# A minibinder at the surface of PTS glucose transporter subunit IIA

The target is PTS glucose transporter subunit IIA from Oceanirhabdus.

Target sequence: MFNLFKKNKTLNIKAPLKGEYINIAETPDHVFSNKMLGDGIAIKPKEEVIHSPIEGIIEMIFHTNHAVGLKTKDGIEILIHIGIDTVELGGKGFLRIAEDGTNVKVGDPIIKFDRRFIKEKGKSDIVIMVVTNGAEIKRFKTTLGTKTMGEDVIEIIYE

Starting binder: MELSIDDRRSRSLRRLRAYIEEFLESFLYRRKDEDDSADEKRSYMRSAFRFLIKFMKRYLKELND

All structures and effects on binding described here are a model's predictions, and none has been measured.

## Polar contacts along the two helices

The first variant, R15E/S26N, ranks far worse than the starting design, and the model cannot place it on the target with confidence. In the binder's first helix, R15 forms salt bridges with target D29 and D85, while S26 hydrogen-bonds to target H63. A glutamate facing two aspartates probably turns attraction into repulsion, although the two changes are not tested separately here.

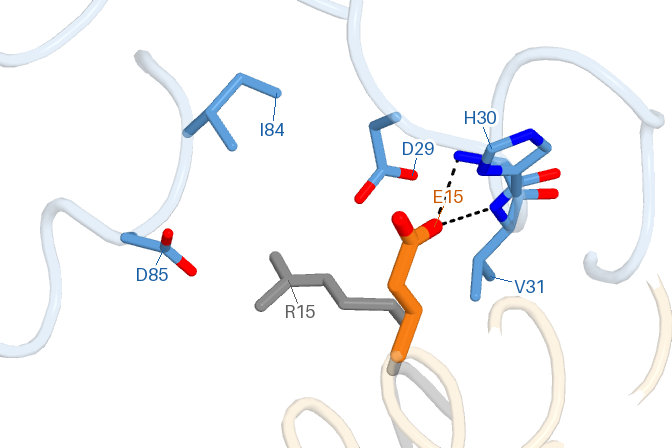
R15E near target D29, V31 and D85, with the old side chain in gray, the new one in orange and target residues in blue. Here and below, any dashes link polar atoms that lie close in one sampled model; the text counts only contacts that most of the models share.

For S26A/Y29I/Y44F/K54R, predicted binding is weaker. Binder A26 still touches target F62 but gives up both hydrogen bonds to H63, and F44 keeps target M60 but loses D100. I29 remains against target H63, and R54 retains the salt bridge to target E77 while reaching N133. The lost polar contacts, which also include the bridge from binder R50 to target E59, may account for the decline.

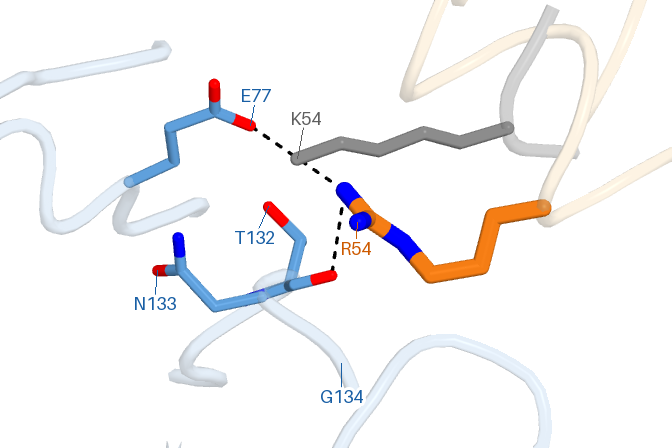
K54R beside target E77, T132 and N133.

E25K/Y44R/R50L/R58Q is much less likely to bind, by the model, and has no reliable placement. Leucine cannot replace the salt bridges from binder R50 to target E59 and E77. The variant also puts a charge at position 44, next to target M60, shortens the side chain that holds target M36, and reverses a charge at the rim. Any of these could contribute.

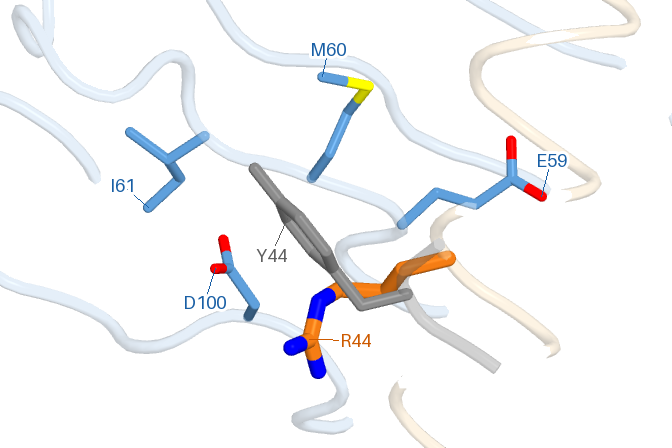
Y44R near target E59, M60 and D100, with the variant laid onto the earlier design's pose.

The predicted effect of D7E/R11I/R15Q/E22D is strongly negative, and the binding mode becomes uncertain. Binder D7 has no steady contact, and R11 rests against target H30. The likelier costs are the lost charge at position 15 and the shortening of E22, which hydrogen-bonds to target H66 and H81. Aspartate has the same charge as glutamate but one methylene less of reach.

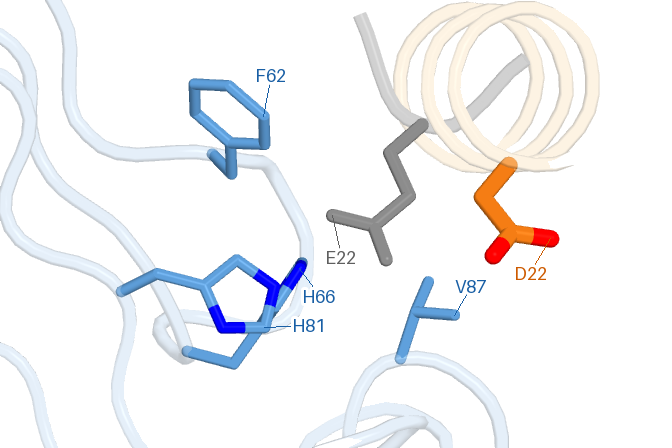
E22D among target F62, H66, H81 and V87.

R8P/R58H ranks far below the starting design, with no dependable model of the complex. Binder R8 makes no steady target contact, but proline at this position could disrupt the first helix. In the second helix, R58 lies along target M36 and hydrogen-bonds to its backbone, which the shorter histidine may be unable to do.

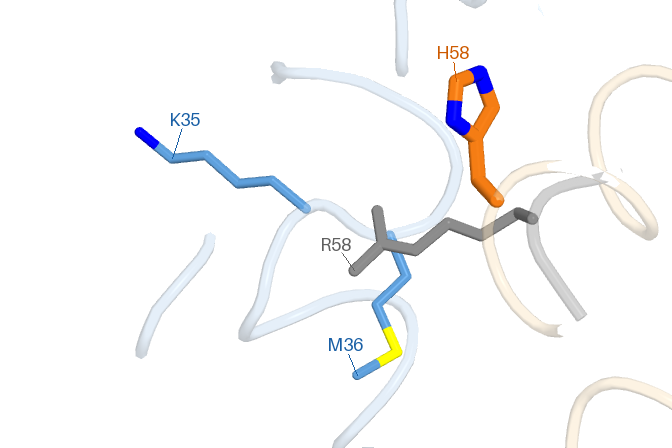
R58H near target K35 and M36, with the variant laid onto the earlier design's pose.

## The hydrophobic face and its margins

F23Y/S26W/F55Y/R58W is predicted to destabilize the complex severely, leaving the binder's position unresolved. Binder F23 sits against target M60, F62 and L79, and F55 against L37 and T132. Tyrosines bring hydroxyl groups into these largely nonpolar sites. Tryptophan at position 26 may also crowd the space beside target F62 and H63, while at 58 it replaces the arginine that bonds to the M36 backbone.

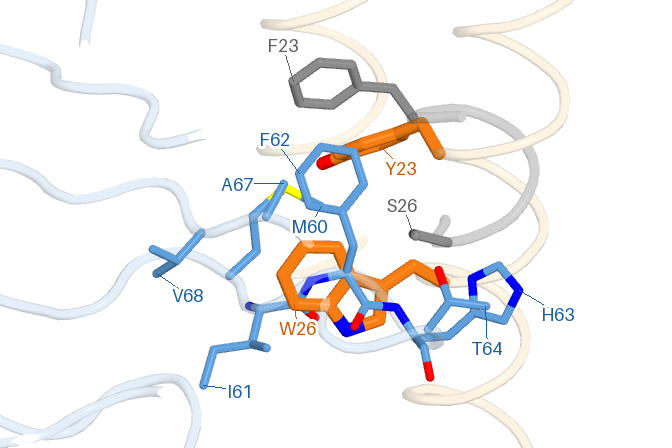
S26W and F23Y near target M60, F62 and H63, with the variant laid onto the earlier design's pose.

Predicted binding is far weaker for R8H/R11N/Y19W/E22Q, which also lacks a trustworthy placement. Binder R8 and R11 are peripheral, but Y19 fits among target V31, F32, L37 and H81 and hydrogen-bonds to D29. Tryptophan is larger and lacks that hydroxyl. Glutamine at 22 keeps the length of glutamate but removes the charge facing target H66 and H81, so two neighboring polar anchors are altered at once.

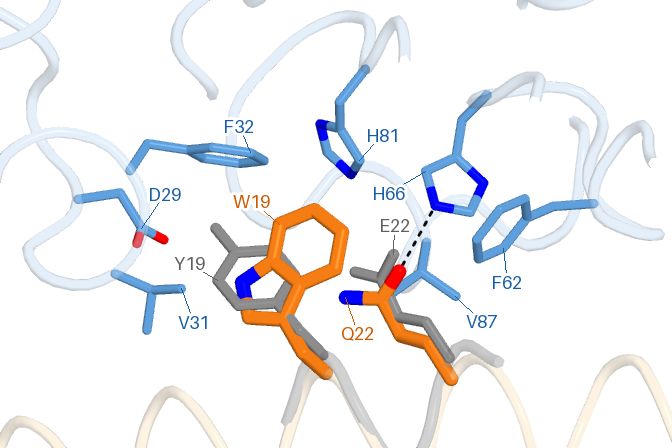
Y19W and E22Q near target D29, F32, H66 and H81.

R11E/A48L ranks about the same as the starting design and is not carried forward. Binder position 11 loses target H30, and position 48 loses target M60. The interface adjusts, with binder S26 and F27 meeting M60 as Y44 moves off it. Neither original contact appears essential.

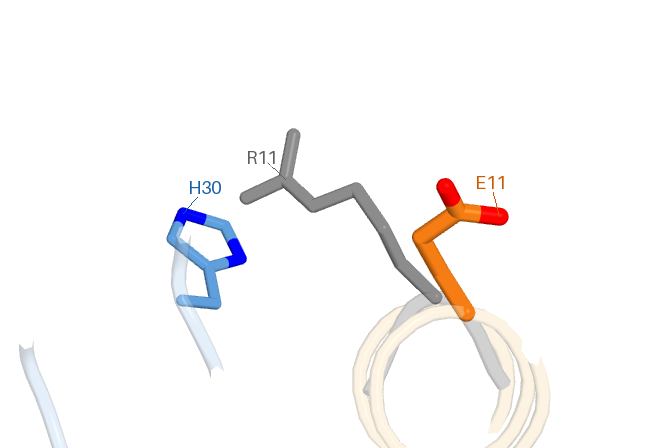
R11E beside target H30.

R8K/L16E is less likely to bind, by the model, and its placement is uncertain. The change at position 8 is conservative and affects no steady contact. Binder L16, however, covers target V31 and L37, and a carboxylate against these nonpolar side chains is the more plausible cause.

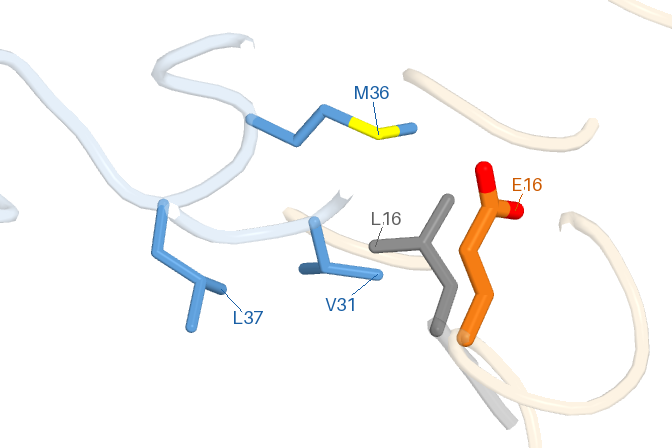
L16E facing target V31, M36 and L37.

## Around the target's E59–H63 segment and its histidines

S26N/S43M ranks better and becomes the current lead. Binder N26 preserves the serine's contact with target F62 and its hydrogen bonds to the side chain and backbone of H63. S43 had no steady partner, whereas the longer M43 reaches target I57, E59 and G101. This added surface may explain the gain, though neither change is tested alone. The tolerance of N26 also points back to R15E as the likely problem in the first variant.

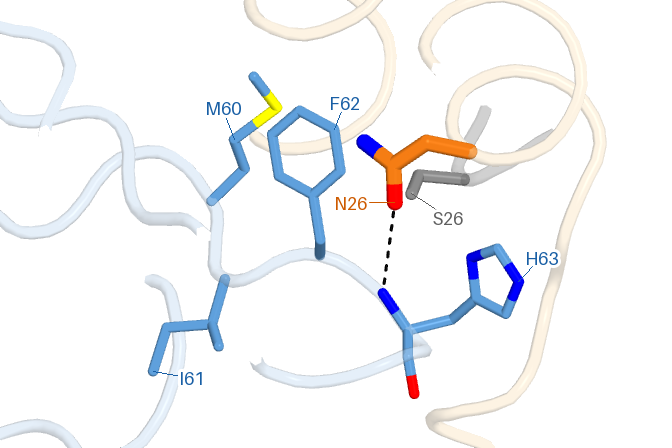
S26N beside target M60, I61, F62 and H63.

Relative to the current lead, E22D/Y44V has a strongly negative predicted effect and yields no reliable complex. Valine offers less surface than binder Y44 to target M60 and D100. Aspartate at 22 again shortens the side chain that reaches target H66 and H81, and may leave those hydrogen bonds unmade.

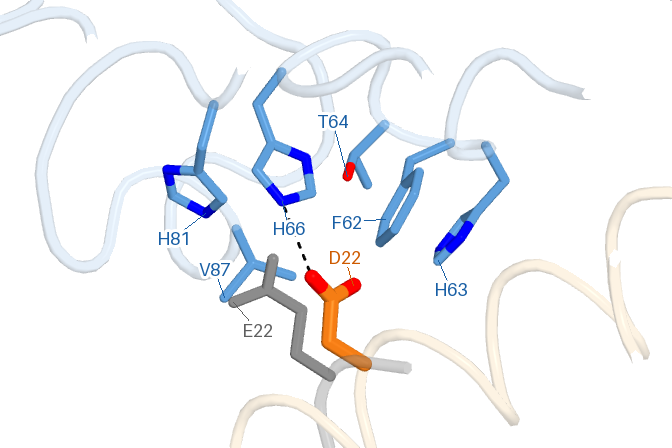
E22D near target F62, H66, H81 and V87.

E25S/N26I/F51N/K54N ranks far worse, and the model finds no convincing position for it. Serine trims binder E25, which touches target H63, and isoleucine cannot make the side-chain hydrogen bonds of N26. In the second helix, asparagines replace both the nonpolar F51, which lies against target M60, L79 and T132, and the charged K54, which pairs with target E77. The result cannot be assigned to any one of these.

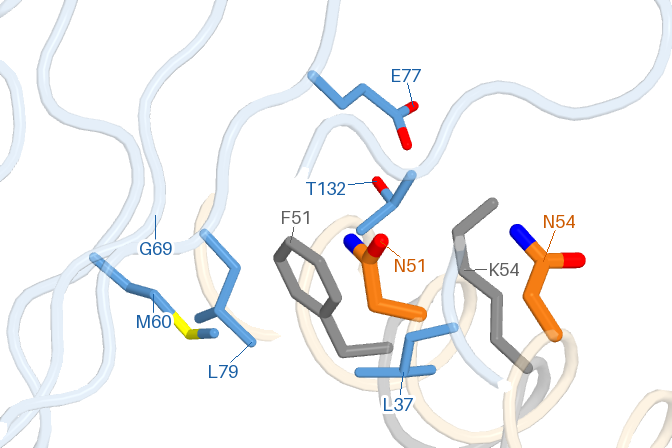
F51N and K54N near target M60, E77, L79 and T132, with the variant laid onto the earlier design's pose.

## The second helix near target E77 and T132

Although both changes conserve charge, E22D/K54R is predicted to destabilize the complex greatly, and its arrangement is uncertain. Arginine at binder position 54 kept the salt bridge to target E77 in an earlier variant. Suspicion therefore falls on the reduced reach of D22 toward target H66 and H81.

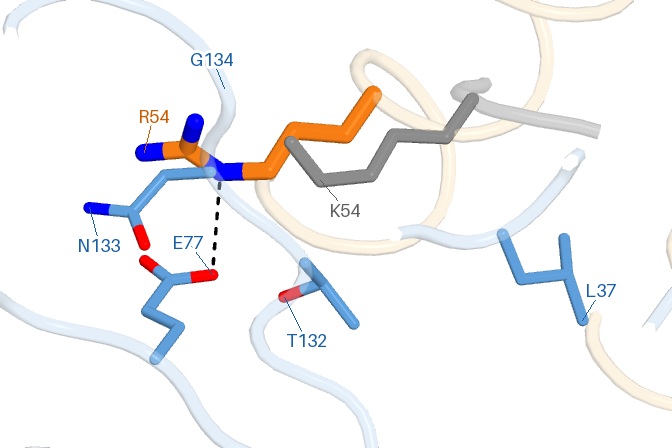
K54R near target L37, E77, T132 and N133.

R15T/F23W/M43K/K54R is much less likely to bind, by the model, which gives it no settled position. Threonine removes the bridges from binder R15 to target D29 and D85. Tryptophan adds bulk against target F62 and L79, and lysine puts a charge where binder M43 meets target I57. Each is a more obvious liability than K54R.

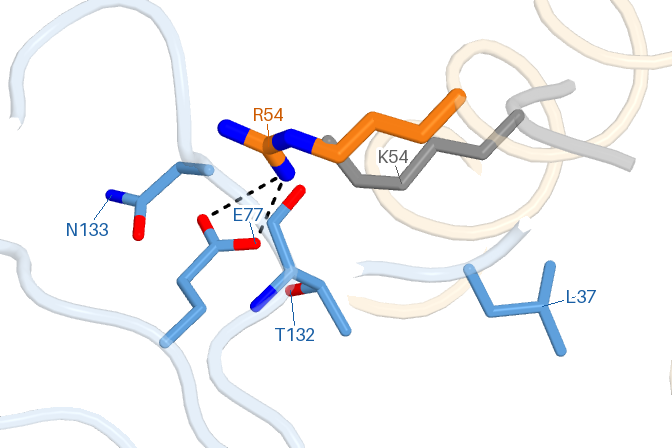
K54R beside target E77, with L37, T132 and N133 also drawn.

With D36M/Y44V/F51L/K54R, predicted binding is stronger, and this variant becomes the current lead. Binder position 36 lies in a loop and has no steady target contact before or after. V44 keeps target M60 and D100, while L51 trades target M60 and L79 for F62 and stays against T132. R54 retains the E77 salt bridge and the bond to the T132 backbone, and adds target N133.

Elsewhere, binder R30 gains a hydrogen bond to the backbone of target I61, and A48 regains target M60. The smaller side chains at 44 and 51 may let the helices settle differently, but no single change can take the credit. Since Y44V and K54R are tolerated here, E22D is the likely cause of the earlier losses in which each was paired with it.

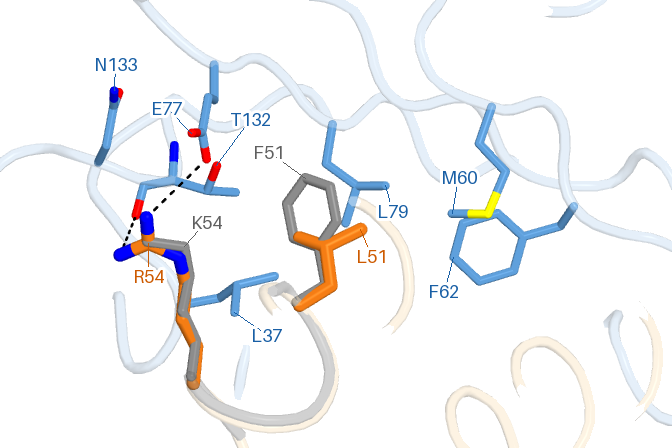
K54R and F51L near target F62, E77, T132 and N133.

## The first helix, from the target's histidines to V31 and M36

E22D/R30F ranks far below the current lead, and the binder adopts a different pose. Binder position 22 leaves target H66 and H81 and ends up against target M36. R30 had bonded to the target I61 backbone and formed a salt bridge with D100, whereas F30 lies against target V31. Losing both polar anchors plausibly allows the rearrangement.

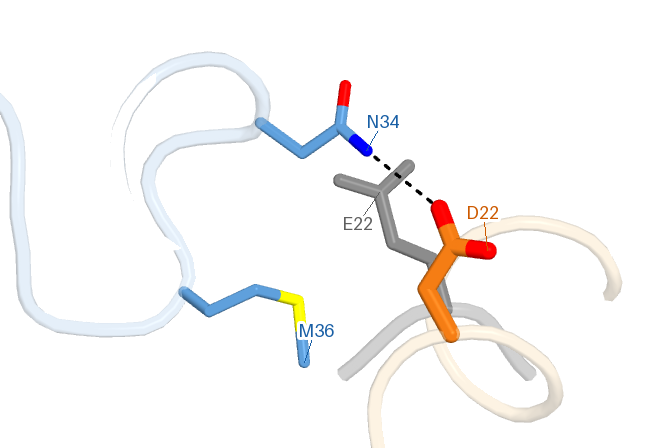
E22D near target N34 and M36, with the old binder laid onto the new pose.

The predicted effect of R8K/L16F/V44S/F55Y is strongly negative. Binder F16 adds target L37 to its contacts with V31 and M36, and Y55 gains a hydrogen bond to the L37 backbone. K8 has no steady partner. S44 loses target M60 and only grazes D100, while binder A48 also leaves M60 and M43 leaves E59. The second helix may be loosening, but the contacts do not clearly explain so large a drop.

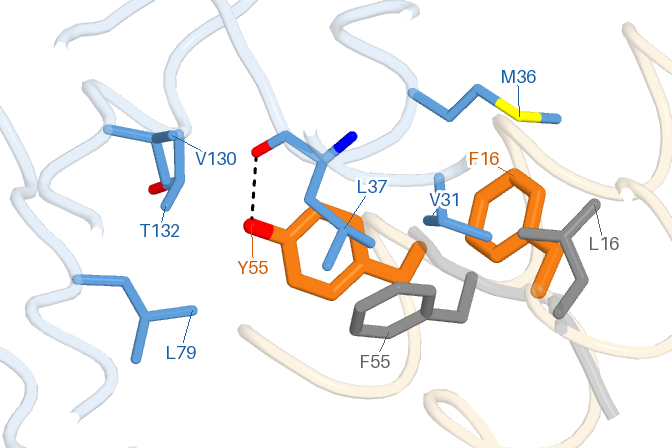
L16F and F55Y near target V31, M36, L37 and T132.

For R11M/E22Q, predicted binding is far weaker and the pose changes. Binder M11 loses the arginine's hydrogen bond to target H30. Q22 leaves target H66 and H81, instead bonding to N34 and touching M36. Because an earlier change at position 11 was tolerated, the result suggests that position 22 needs its charge as well as its length.

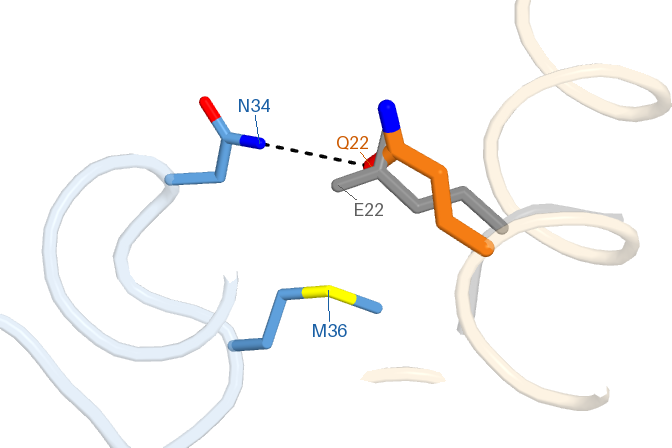
E22Q near target N34 and M36, with the old binder laid onto the new pose.

R15E/E22D is predicted to destabilize the complex markedly, again with a different pose. Binder E15 has no steady contact in place of the bridges to target D29 and D85, and D22 moves to target H30 and M36. These two polar sites probably help fix the position of the first helix.

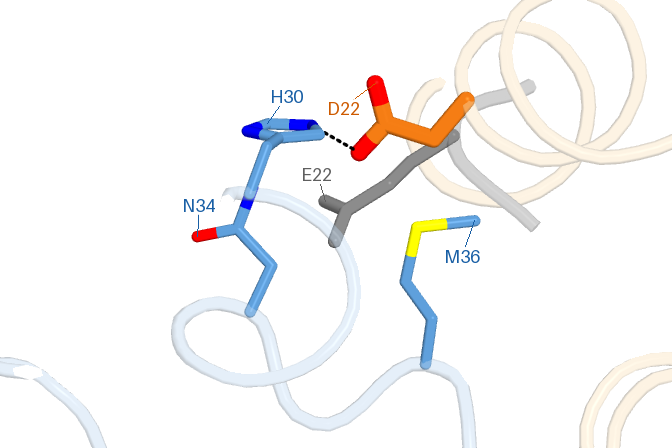
E22D near target H30, N34 and M36, with the old binder laid onto the new pose.

## The complex and what the target favors

The best design carries S26N/D36M/S43M/Y44V/F51L/K54R. It ranks far better than the starting design, and its interface is predicted with confidence.

Final binder: MELSIDDRRSRSLRRLRAYIEEFLENFLYRRKDEDMSADEKRMVMRSAFRLLIRFMKRYLKELND

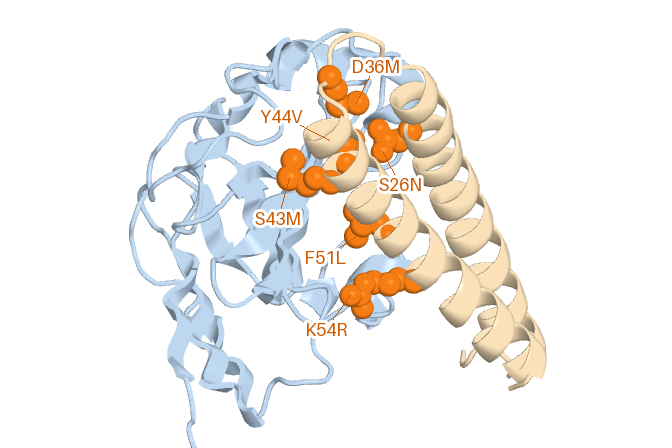
The whole final complex, with the target in pale blue, the binder in pale orange and side chains that differ from the start as orange spheres.

On the binder's first helix, the predictions favor arginine at 15 for target D29 and D85, and glutamate at 22 for target H66 and H81. Every variant that alters either ranks far worse, although always alongside other changes. Binder L16, Y19 and F23 cover target V31, F32, M36, F62 and L79. Position 26 suits a small hydrogen-bonding residue, serine or asparagine, for target H63, and R30 ties the helix to target I61 and D100.

On the second helix, the predictions favor moderately sized nonpolar side chains: M43 by target E59 and G101, V44 by M60, and L51 by F62 and T132. Positive charges at binder positions 50 and 54 complement target E59 and E77, while F55 and R58 cover target L37 and M36.

The changes to avoid, by these predictions, are shortening or neutralizing binder E22, removing the positive charge at 15, and putting a charge at 16 against the target's nonpolar surface. Larger aromatic residues at binder positions 16, 19, 23, 26 and 55 appear only in variants that rank far worse, even when they add contacts.